Mutations at the interface between a nanobody and a DUF1871 family protein

The starting design was a 126-residue nanobody (VHH) modelled against a DUF1871 family protein from Streptomyces globisporus. Structures and effects on binding alike came from a predictive model of the interface, and none was measured. Numbering is sequential along each chain, with no antibody scheme applied.

Target sequence, possibly a single domain: MRTGTGLTEKNLRRLLNEWDPIGVADDVPDEYDCMLAPLLGRLRRGADQAEIADFLRTELVEHFGLTPVPSQPEAMAGRLVALKAEDA

Starting nanobody sequence: QVQLVESGGGLVQAGDSLRLSCAASGRHFSAAIMGWFRQALGKEREFVAVIGGINGKTYYTDSVKGRFTISRDNAKNTVYLQMNSLKPEDTAVYYCARARRFGIRGYPEPSGYAYWGQGTQVTVSS

A model of the two together, with the target as the first chain:
């Protein structure tokens, strides 16, 4: 059974594309779709902001080859956890 | 739009070197994943080398490791393949390719490349 409207694939894709750490979402709007299933699973299992930030940092470094400013994955993780809270 | 034009192919003797160039157009070249593929007569197109745009990491098929070097010049929107110690088995049409996505995981699969050049012939005589 699906949760409410806050934590959906559509909303998650929107936030990831707004975030757009590579700067390519205007050309490749599904660039970050590889993170949708892993993030949905983690958020639905109750992962906290620290776990989500660690996942994002790992993806930025290992999948995308970036060197993120430490606050970047932390801030986005906060937005994702807040999205899950809208389901409550 | 993304357009890719290879140059630098030719006829050489075994042991010689060649440098291939791929002039690219399109947005986001400096972040783009660029690869070289080759196709010998009667065979399927095979992966040769790839270079990531963001992290600059390179990967090579085993048969060219130590002999071929992929590089890029972001100021010129160009990718190179330096081919040293050429062998007759390297004879093929060489294609430059650009991935549609910017994450490196999952390459060197040809299905990840959306843009292809027309190819340049490299012939290595024994």
């Amino acid at each position: 059974m699906r949760t409410g409207t806050g934590l959906t694939e559509k909303n998650l894709r929107r936030l990831l594309n707004e975030w757009d750490p590579i700067g390519v979402a205007d050309d490749v709007p599904d660039e970050y779709d590889c993170m949708l299933a892993p993030l949905l699973g983690r958020l639905r299992r109750g992962a906290d902001q620290a776990e989500i930030a660690d996942f994002l940092r790992t993806e930025l470094v290992e999948h995308f080859g970036l060197t993120p400013v430490p606050s970047q994955p932390e801030a986005m993780a906060g937005r994702l956890v807040a999205l899950k809270a809208e389901d409550a | 739009q993304v357009q890719l034009v290879e140059s630098g192919g030719g006829l050489v003797q075994a042991g010689d070197s060649l440098r291939l160039s791929c002039a690219a157009s399109g947005r986001h070249f400096s972040a783009a994943i660029m690869g070289w593929f080759r196709q010998a007569l009667g065979k399927e197109r095979e992966f040769v080398a790839v270079i990531g745009g963001i992290n600059g990491k390179t990967y090579y098929t085993d048969s060219v490791k130590g002999r071929f070097t992929i590089s890029r010049d972001n100021a010129k929107n160009t990718v190179y393949l330096q081919m040293n110690s050429l062998k007759p088995e390297d004879t093929a049409v060489y294609y430059c390719a650009r991935a549609r996505r910017f994450g490196i995981r999952g390459y060197p699969e040809p299905s990840g490349y959306a843009y292809w050049g027309q190819g340049t012939q490299v012939t290595v005589s024994s």

The nanobody sat on an acidic surface interspersed with hydrophobic residues. In CDR1, Arg27 formed salt bridges with target Asp26 and Asp27, while His28 lay against target Val24 and Asp27. In CDR2, Ile54 and Asn55 met the target loop around Gly65. CDR3 ran from Arg100 and Arg101, paired with target Asp30, through Phe102, resting on target Ile22, Val24, Val28 and Glu31, to Ile104 and Arg105 near target His63 and Glu59. Each candidate was made from, and compared with, the best design so far, termed the incumbent.

1. The first mutation was Arg101Lys, and predicted binding improved. Lysine kept arginine's packing and backbone hydrogen bond at target Asp30, lost the salt bridge, and added contact with target Glu31. The slimmer cation may have fitted better between these acidic residues. This candidate became the incumbent.

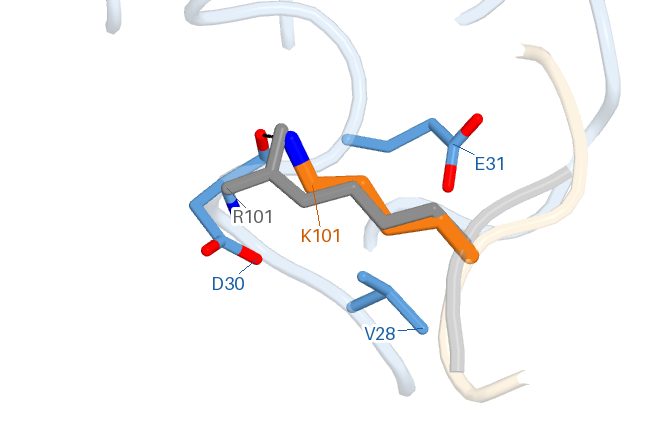
Arg101Lys beside target Val28, Asp30 and Glu31, with the old side chain gray, the new one orange and target residues blue. Only one of the repeated predictions is pictured each time, with dashes for its possible hydrogen bonds; the discussion ignores those that don't recur across predictions.

2. The Arg100Lys variant was predicted to bind less well. Arginine had formed a salt bridge with target Asp30, whereas lysine only grazed target Val28. Positive charge alone was apparently insufficient without the reach to engage the aspartate.

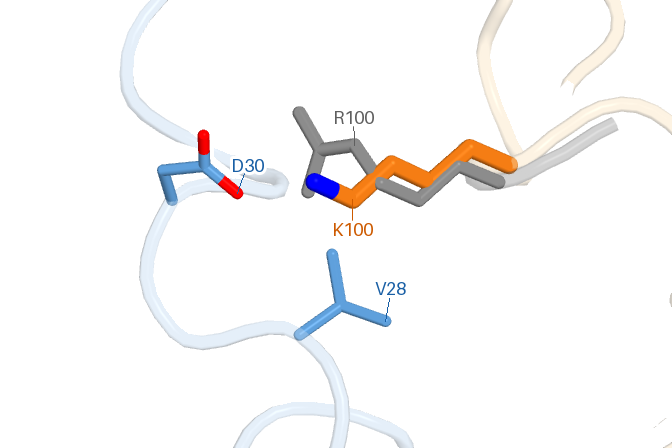
Arg100Lys with target Val28 and Asp30.

3. Gly52Asn was classed as enhancing predicted affinity. Neither residue made steady contact with the target, and the nanobody's His28 lost a hydrogen bond to target Asp27, so the contacts did not explain the gain. Replacing a flexible glycine might have steadied CDR2. The mutation was carried forward.

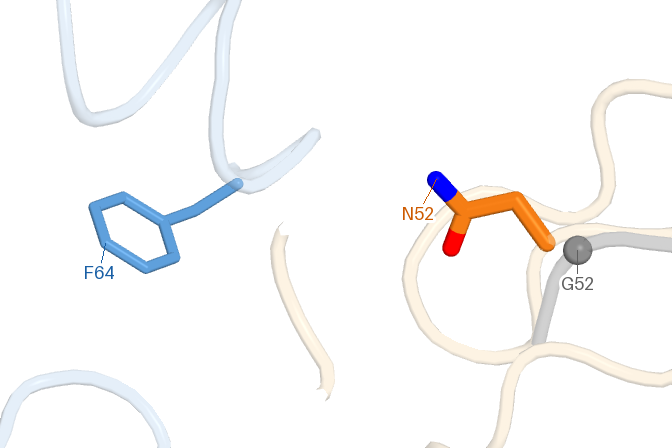
Gly52Asn with target Phe64.

4. With Gly103Glu, predicted binding held about level. Glutamate kept glycine's backbone hydrogen bond to target Glu31, lost that to His63, and packed against Phe64. It also brought a negative charge close to Glu31, which may have offset the new packing. Glycine was retained.

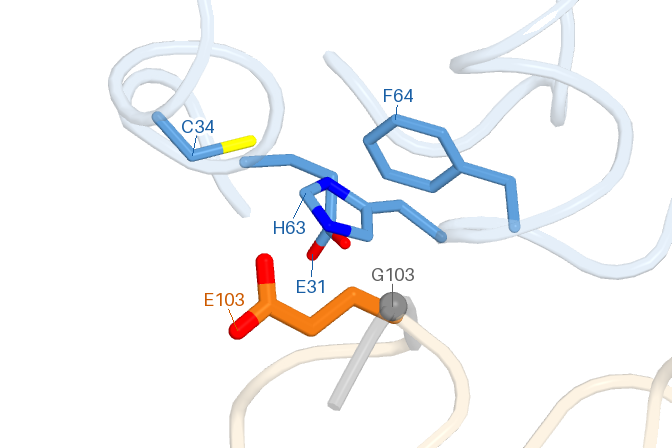
Gly103Glu among target Glu31, Cys34, His63 and Phe64.

5. The variant combining Ile54Leu and Arg100Tyr was expected to bind about as well as the incumbent. Leucine still touched target Ile22 but exchanged Gly65 and Leu66 for Phe64. Tyrosine replaced the salt bridge to target Asp30 with a hydrogen bond and packed on Val28 and Asp30, suggesting that a long neutral donor could also serve here. The separate effects were unresolved, and neither mutation was kept.

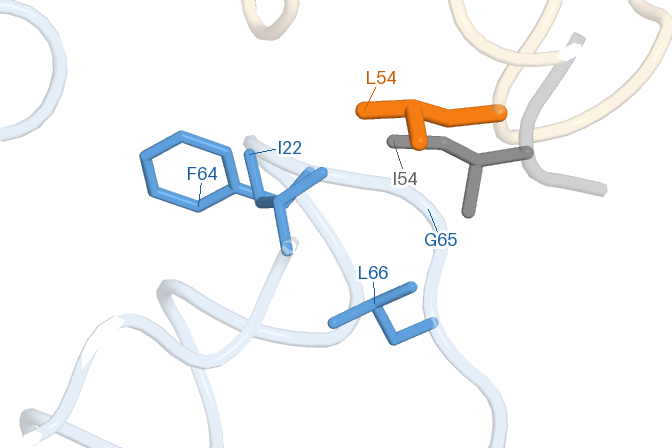
Ile54Leu with target Ile22, Phe64, Gly65 and Leu66.

6. Phe102Ile was classed as greatly reducing predicted affinity. Phenylalanine had covered target Ile22, Val24, Val28 and Glu31, whereas the mutant could not be placed reliably on the target. A smaller, branched side chain presumably could not replace the broad face of the ring.

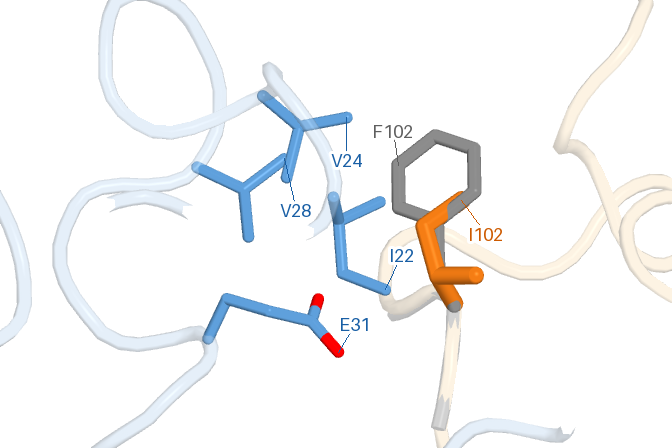
Phe102Ile with target Ile22, Val24, Val28 and Glu31.

7. For His28Ser, predicted binding worsened. Histidine had lain against target Val24 and Asp27, but serine only brushed Val24 and was probably too short to cover this patch.

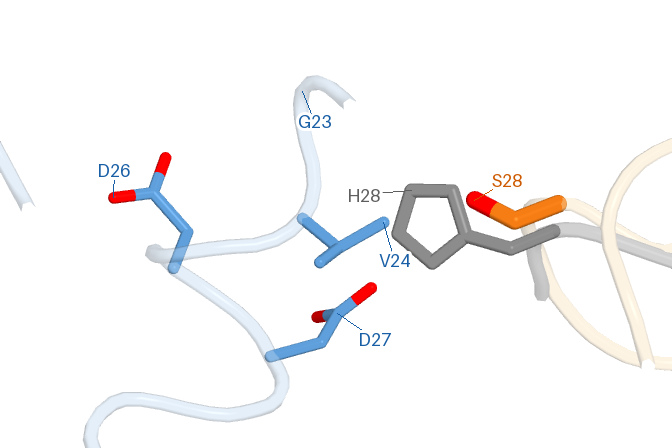
His28Ser with target Gly23, Val24, Asp26 and Asp27.

8. The His28Val variant was also expected to bind more weakly. Valine preserved packing on target Val24 but not Asp27, and the nanobody's Arg27 lost its salt bridge to target Asp26. Hydrophobic contact alone seemed a poor substitute for a ring that reached the aspartate too.

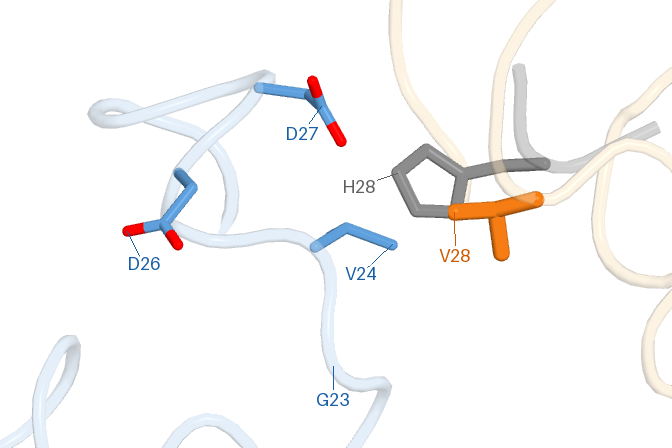
His28Val with target Gly23, Val24, Asp26 and Asp27.

9. Gly103Ser was classed as roughly neutral for predicted affinity. Serine kept the backbone bond to target Glu31, exchanged the backbone bond to His63 for side-chain hydrogen bonds to both residues, and packed on His63 and Phe64. As with glutamate, extra contacts brought no clear benefit, and glycine stayed.

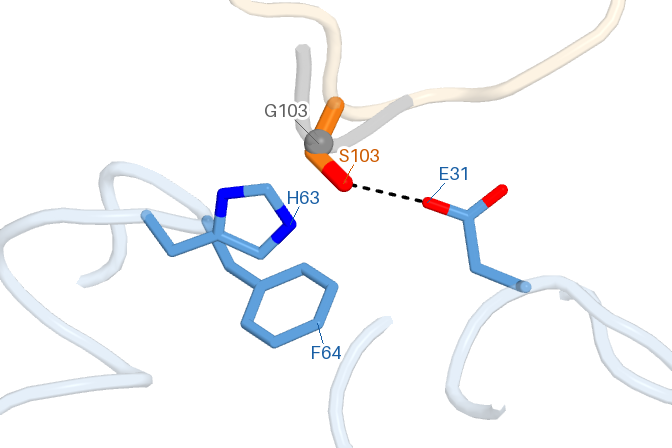
Gly103Ser with target Glu31, His63 and Phe64.

10. Under Arg100Asn, modelled binding declined. Asparagine lost the link to target Asp30 and scarcely reached Val28. The nanobody's Lys101 gained a salt bridge to Asp30, but this did not compensate, again suggesting that position 100 needed its own contact with the aspartate.

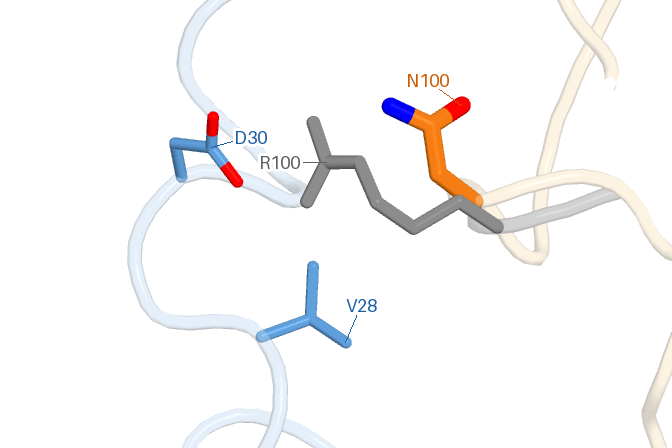
Arg100Asn with target Val28 and Asp30.

11. The Phe102Leu variant was predicted to bind far less well. No dependable bound arrangement emerged to replace the ring's contacts around target Val24 and Glu31. Since leucine fared like isoleucine, branching close to the backbone was unlikely to be the whole problem.

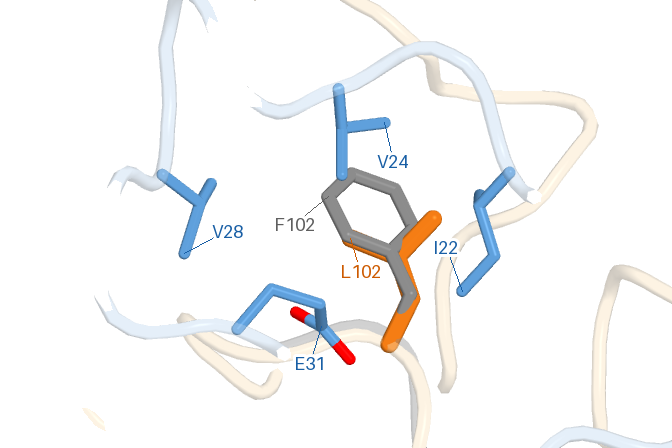
Phe102Leu with target Ile22, Val24, Val28 and Glu31.

12. Phe102Leu together with Gly103Ser was classed as strongly reducing predicted affinity. The pose was again uncertain, so the former contacts from target Ile22 to His63 could not be followed. Given the single mutants, loss of the ring was the likely cause, and serine offered no rescue.

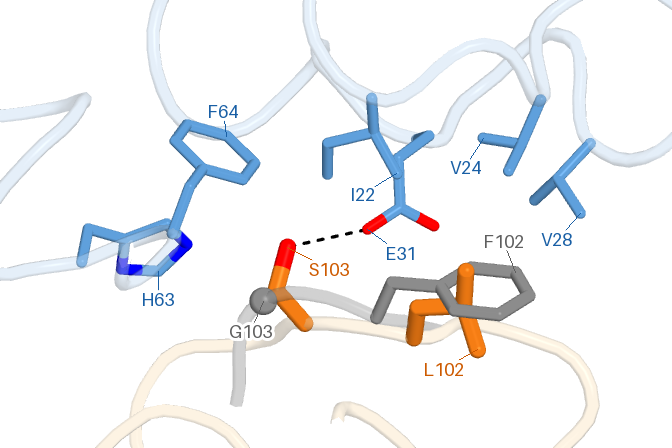
Phe102Leu and Gly103Ser with target Ile22, Val24, Val28, Glu31, His63 and Phe64.

13. Ala31Ile and Ala114Asp were introduced together, and predicted binding improved. Neither alanine had steadily touched the target. Isoleucine now skimmed target Ile22 and Val24, while aspartate made no lasting contact. Elsewhere in the nanobody, His28 traded packing on target Asp27 for a hydrogen bond, Lys101 gained a salt bridge to target Asp30, and Ile104 packed on target His63. Arg27 lost its bridge to target Asp26, and Gly103 its backbone bond to target Glu31. The gain could not be assigned to either mutation alone, and both entered the incumbent.

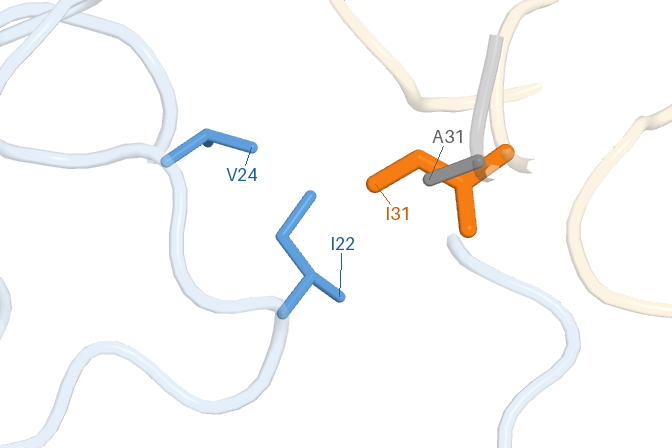
Ala31Ile with target Ile22 and Val24.

14. The His28Trp variant was expected to bind better. Like histidine, tryptophan packed on target Val24 and hydrogen-bonded to Asp27, although the nanobody's Ile54 lost contact with target Phe64. The larger ring plausibly buried more surface while still offering an NH donor, consistent with the losses for serine and valine. This candidate became the incumbent.

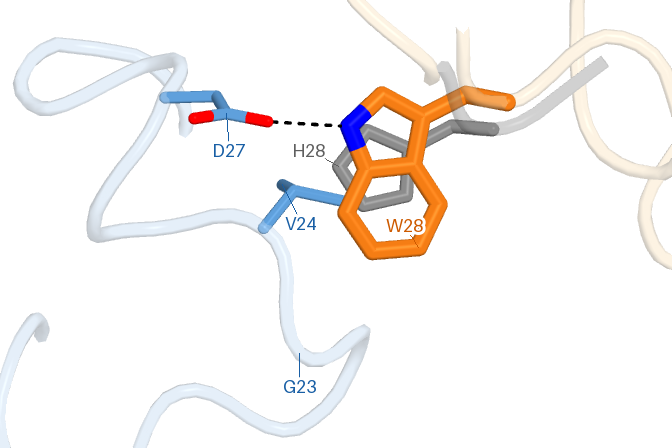
His28Trp with target Gly23, Val24 and Asp27.

15. Phe102Met was classed as sharply reducing predicted affinity. Methionine kept the ring's contacts with target Val24 and Glu31 and added Ile22. The nanobody's Gly103 regained its bond to target Glu31, while Ile104 lost its packing on target His63. These shifts hardly explained so large a loss; a flexible chain may have supported the loop less well than a rigid ring.

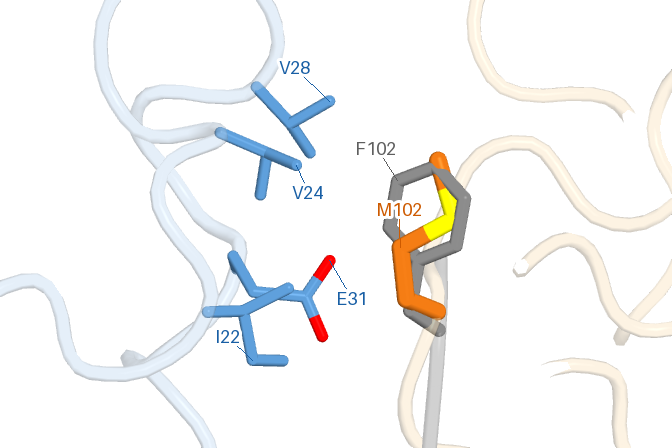
Phe102Met with target Ile22, Val24, Val28 and Glu31.

16. With Phe102Tyr, predicted binding worsened, though less severely. Packing on target Val24 and Glu31 and the backbone bond to Glu31 were unchanged, so the contacts gave no explanation. The added hydroxyl may have been costly to bury without a partner.

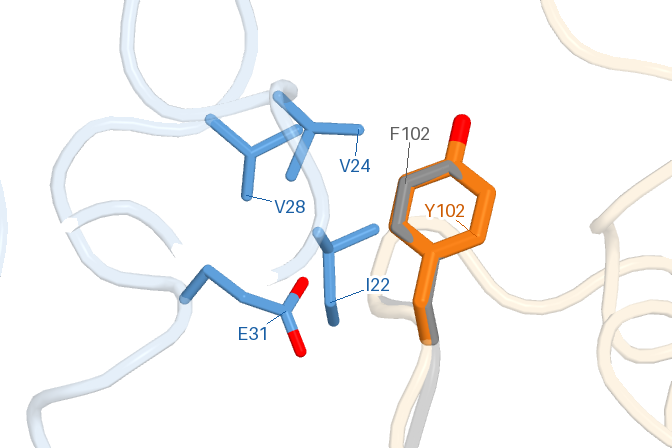
Phe102Tyr with target Ile22, Val24, Val28 and Glu31.

17. The Ile104Thr variant was predicted to bind more weakly. Threonine kept the backbone-to-backbone bond with target His63 but replaced packing on that residue with another hydrogen bond to its backbone. The nanobody's Arg105 switched from a backbone to a side-chain bond with His63, and Gly103 regained its bond to target Glu31. Nonpolar cover of the histidine appeared more valuable than added polar contacts.

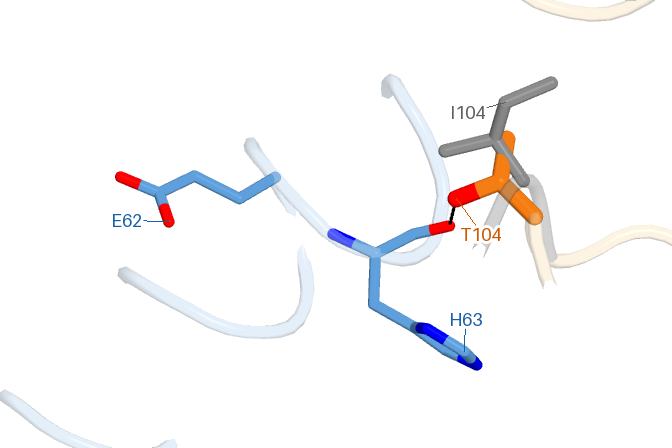
Ile104Thr with target Glu62 and His63.

18. Ile54Phe was classed as greatly reducing predicted affinity. Phenylalanine touched the same target residues, Ile22, Gly65 and Leu66, and the nanobody's Phe102 and Gly103 gained contacts with target Ile22 and Glu31, respectively. However, Arg105 lost its salt bridge to target Glu59 and its backbone bond to His63. The bulkier ring may have displaced that end of CDR3.

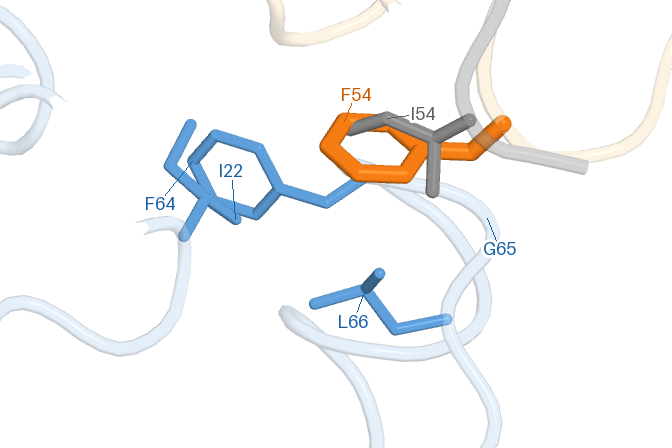
Ile54Phe with target Ile22, Phe64, Gly65 and Leu66.

19. Phe102Ile was tested again on the newer incumbent, and predicted binding fell steeply. This time a pose was obtained, with isoleucine keeping the contacts to target Val24 and Glu31 and adding Ile22, while Gly103 regained its bond to Glu31. However, the nanobody's Ile54 lost target Ile22, and Ile104 and Arg105 lost packing and a backbone bond, respectively, at target His63. The ring may thus have helped to position its neighbours.

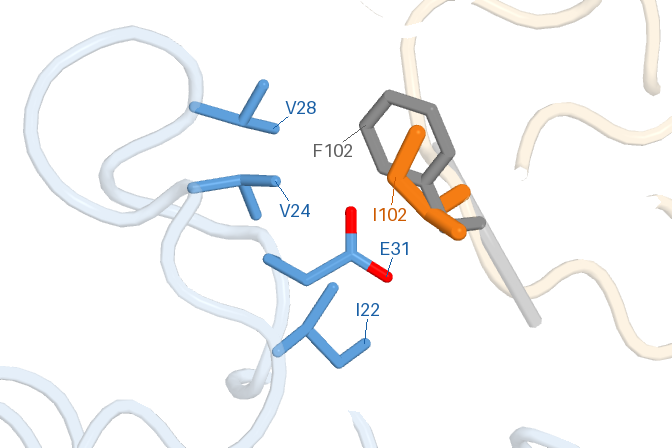
Phe102Ile in the newer incumbent, with target Ile22, Val24, Val28 and Glu31.

The best design was candidate 14, carrying His28Trp, Ala31Ile, Gly52Asn, Arg101Lys and Ala114Asp. Its interface was modelled with confidence, and it was predicted to bind far better than the starting nanobody.

Final sequence: QVQLVESGGGLVQAGDSLRLSCAASGRWFSIAIMGWFRQALGKEREFVAVINGINGKTYYTDSVKGRFTISRDNAKNTVYLQMNSLKPEDTAVYYCARARKFGIRGYPEPSGYDYWGQGTQVTVSS

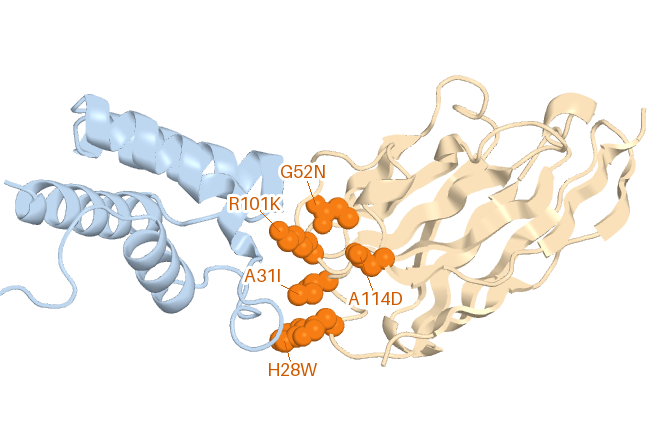
The final complex, with the target pale blue, the nanobody pale orange and side chains that differ from the start as orange spheres.

Overall, the predictions favored a nanobody with phenylalanine at position 102, against target Val24 and Glu31; aliphatic replacements were very costly, and even tyrosine was inferior. Position 28 favored a large ring with a hydrogen-bond donor, spanning target Val24 and Asp27, over small side chains. Target Asp30 was best served by arginine at 100 and lysine at 101, while Arg27 and Arg105, never mutated, paired with target Asp27 and Glu59. Isoleucine suited position 54, against target Ile22, Gly65 and Leu66, and position 104, against target His63. Asn52 and the Ile31 and Asp114 pair were favored despite little direct contact, whereas the side chains tried at 103 added nothing. The changes to avoid were loss of the ring at 102 or 28, a residue at 100 unable to engage Asp30, aromatic bulk at 54, and a small polar residue at 104.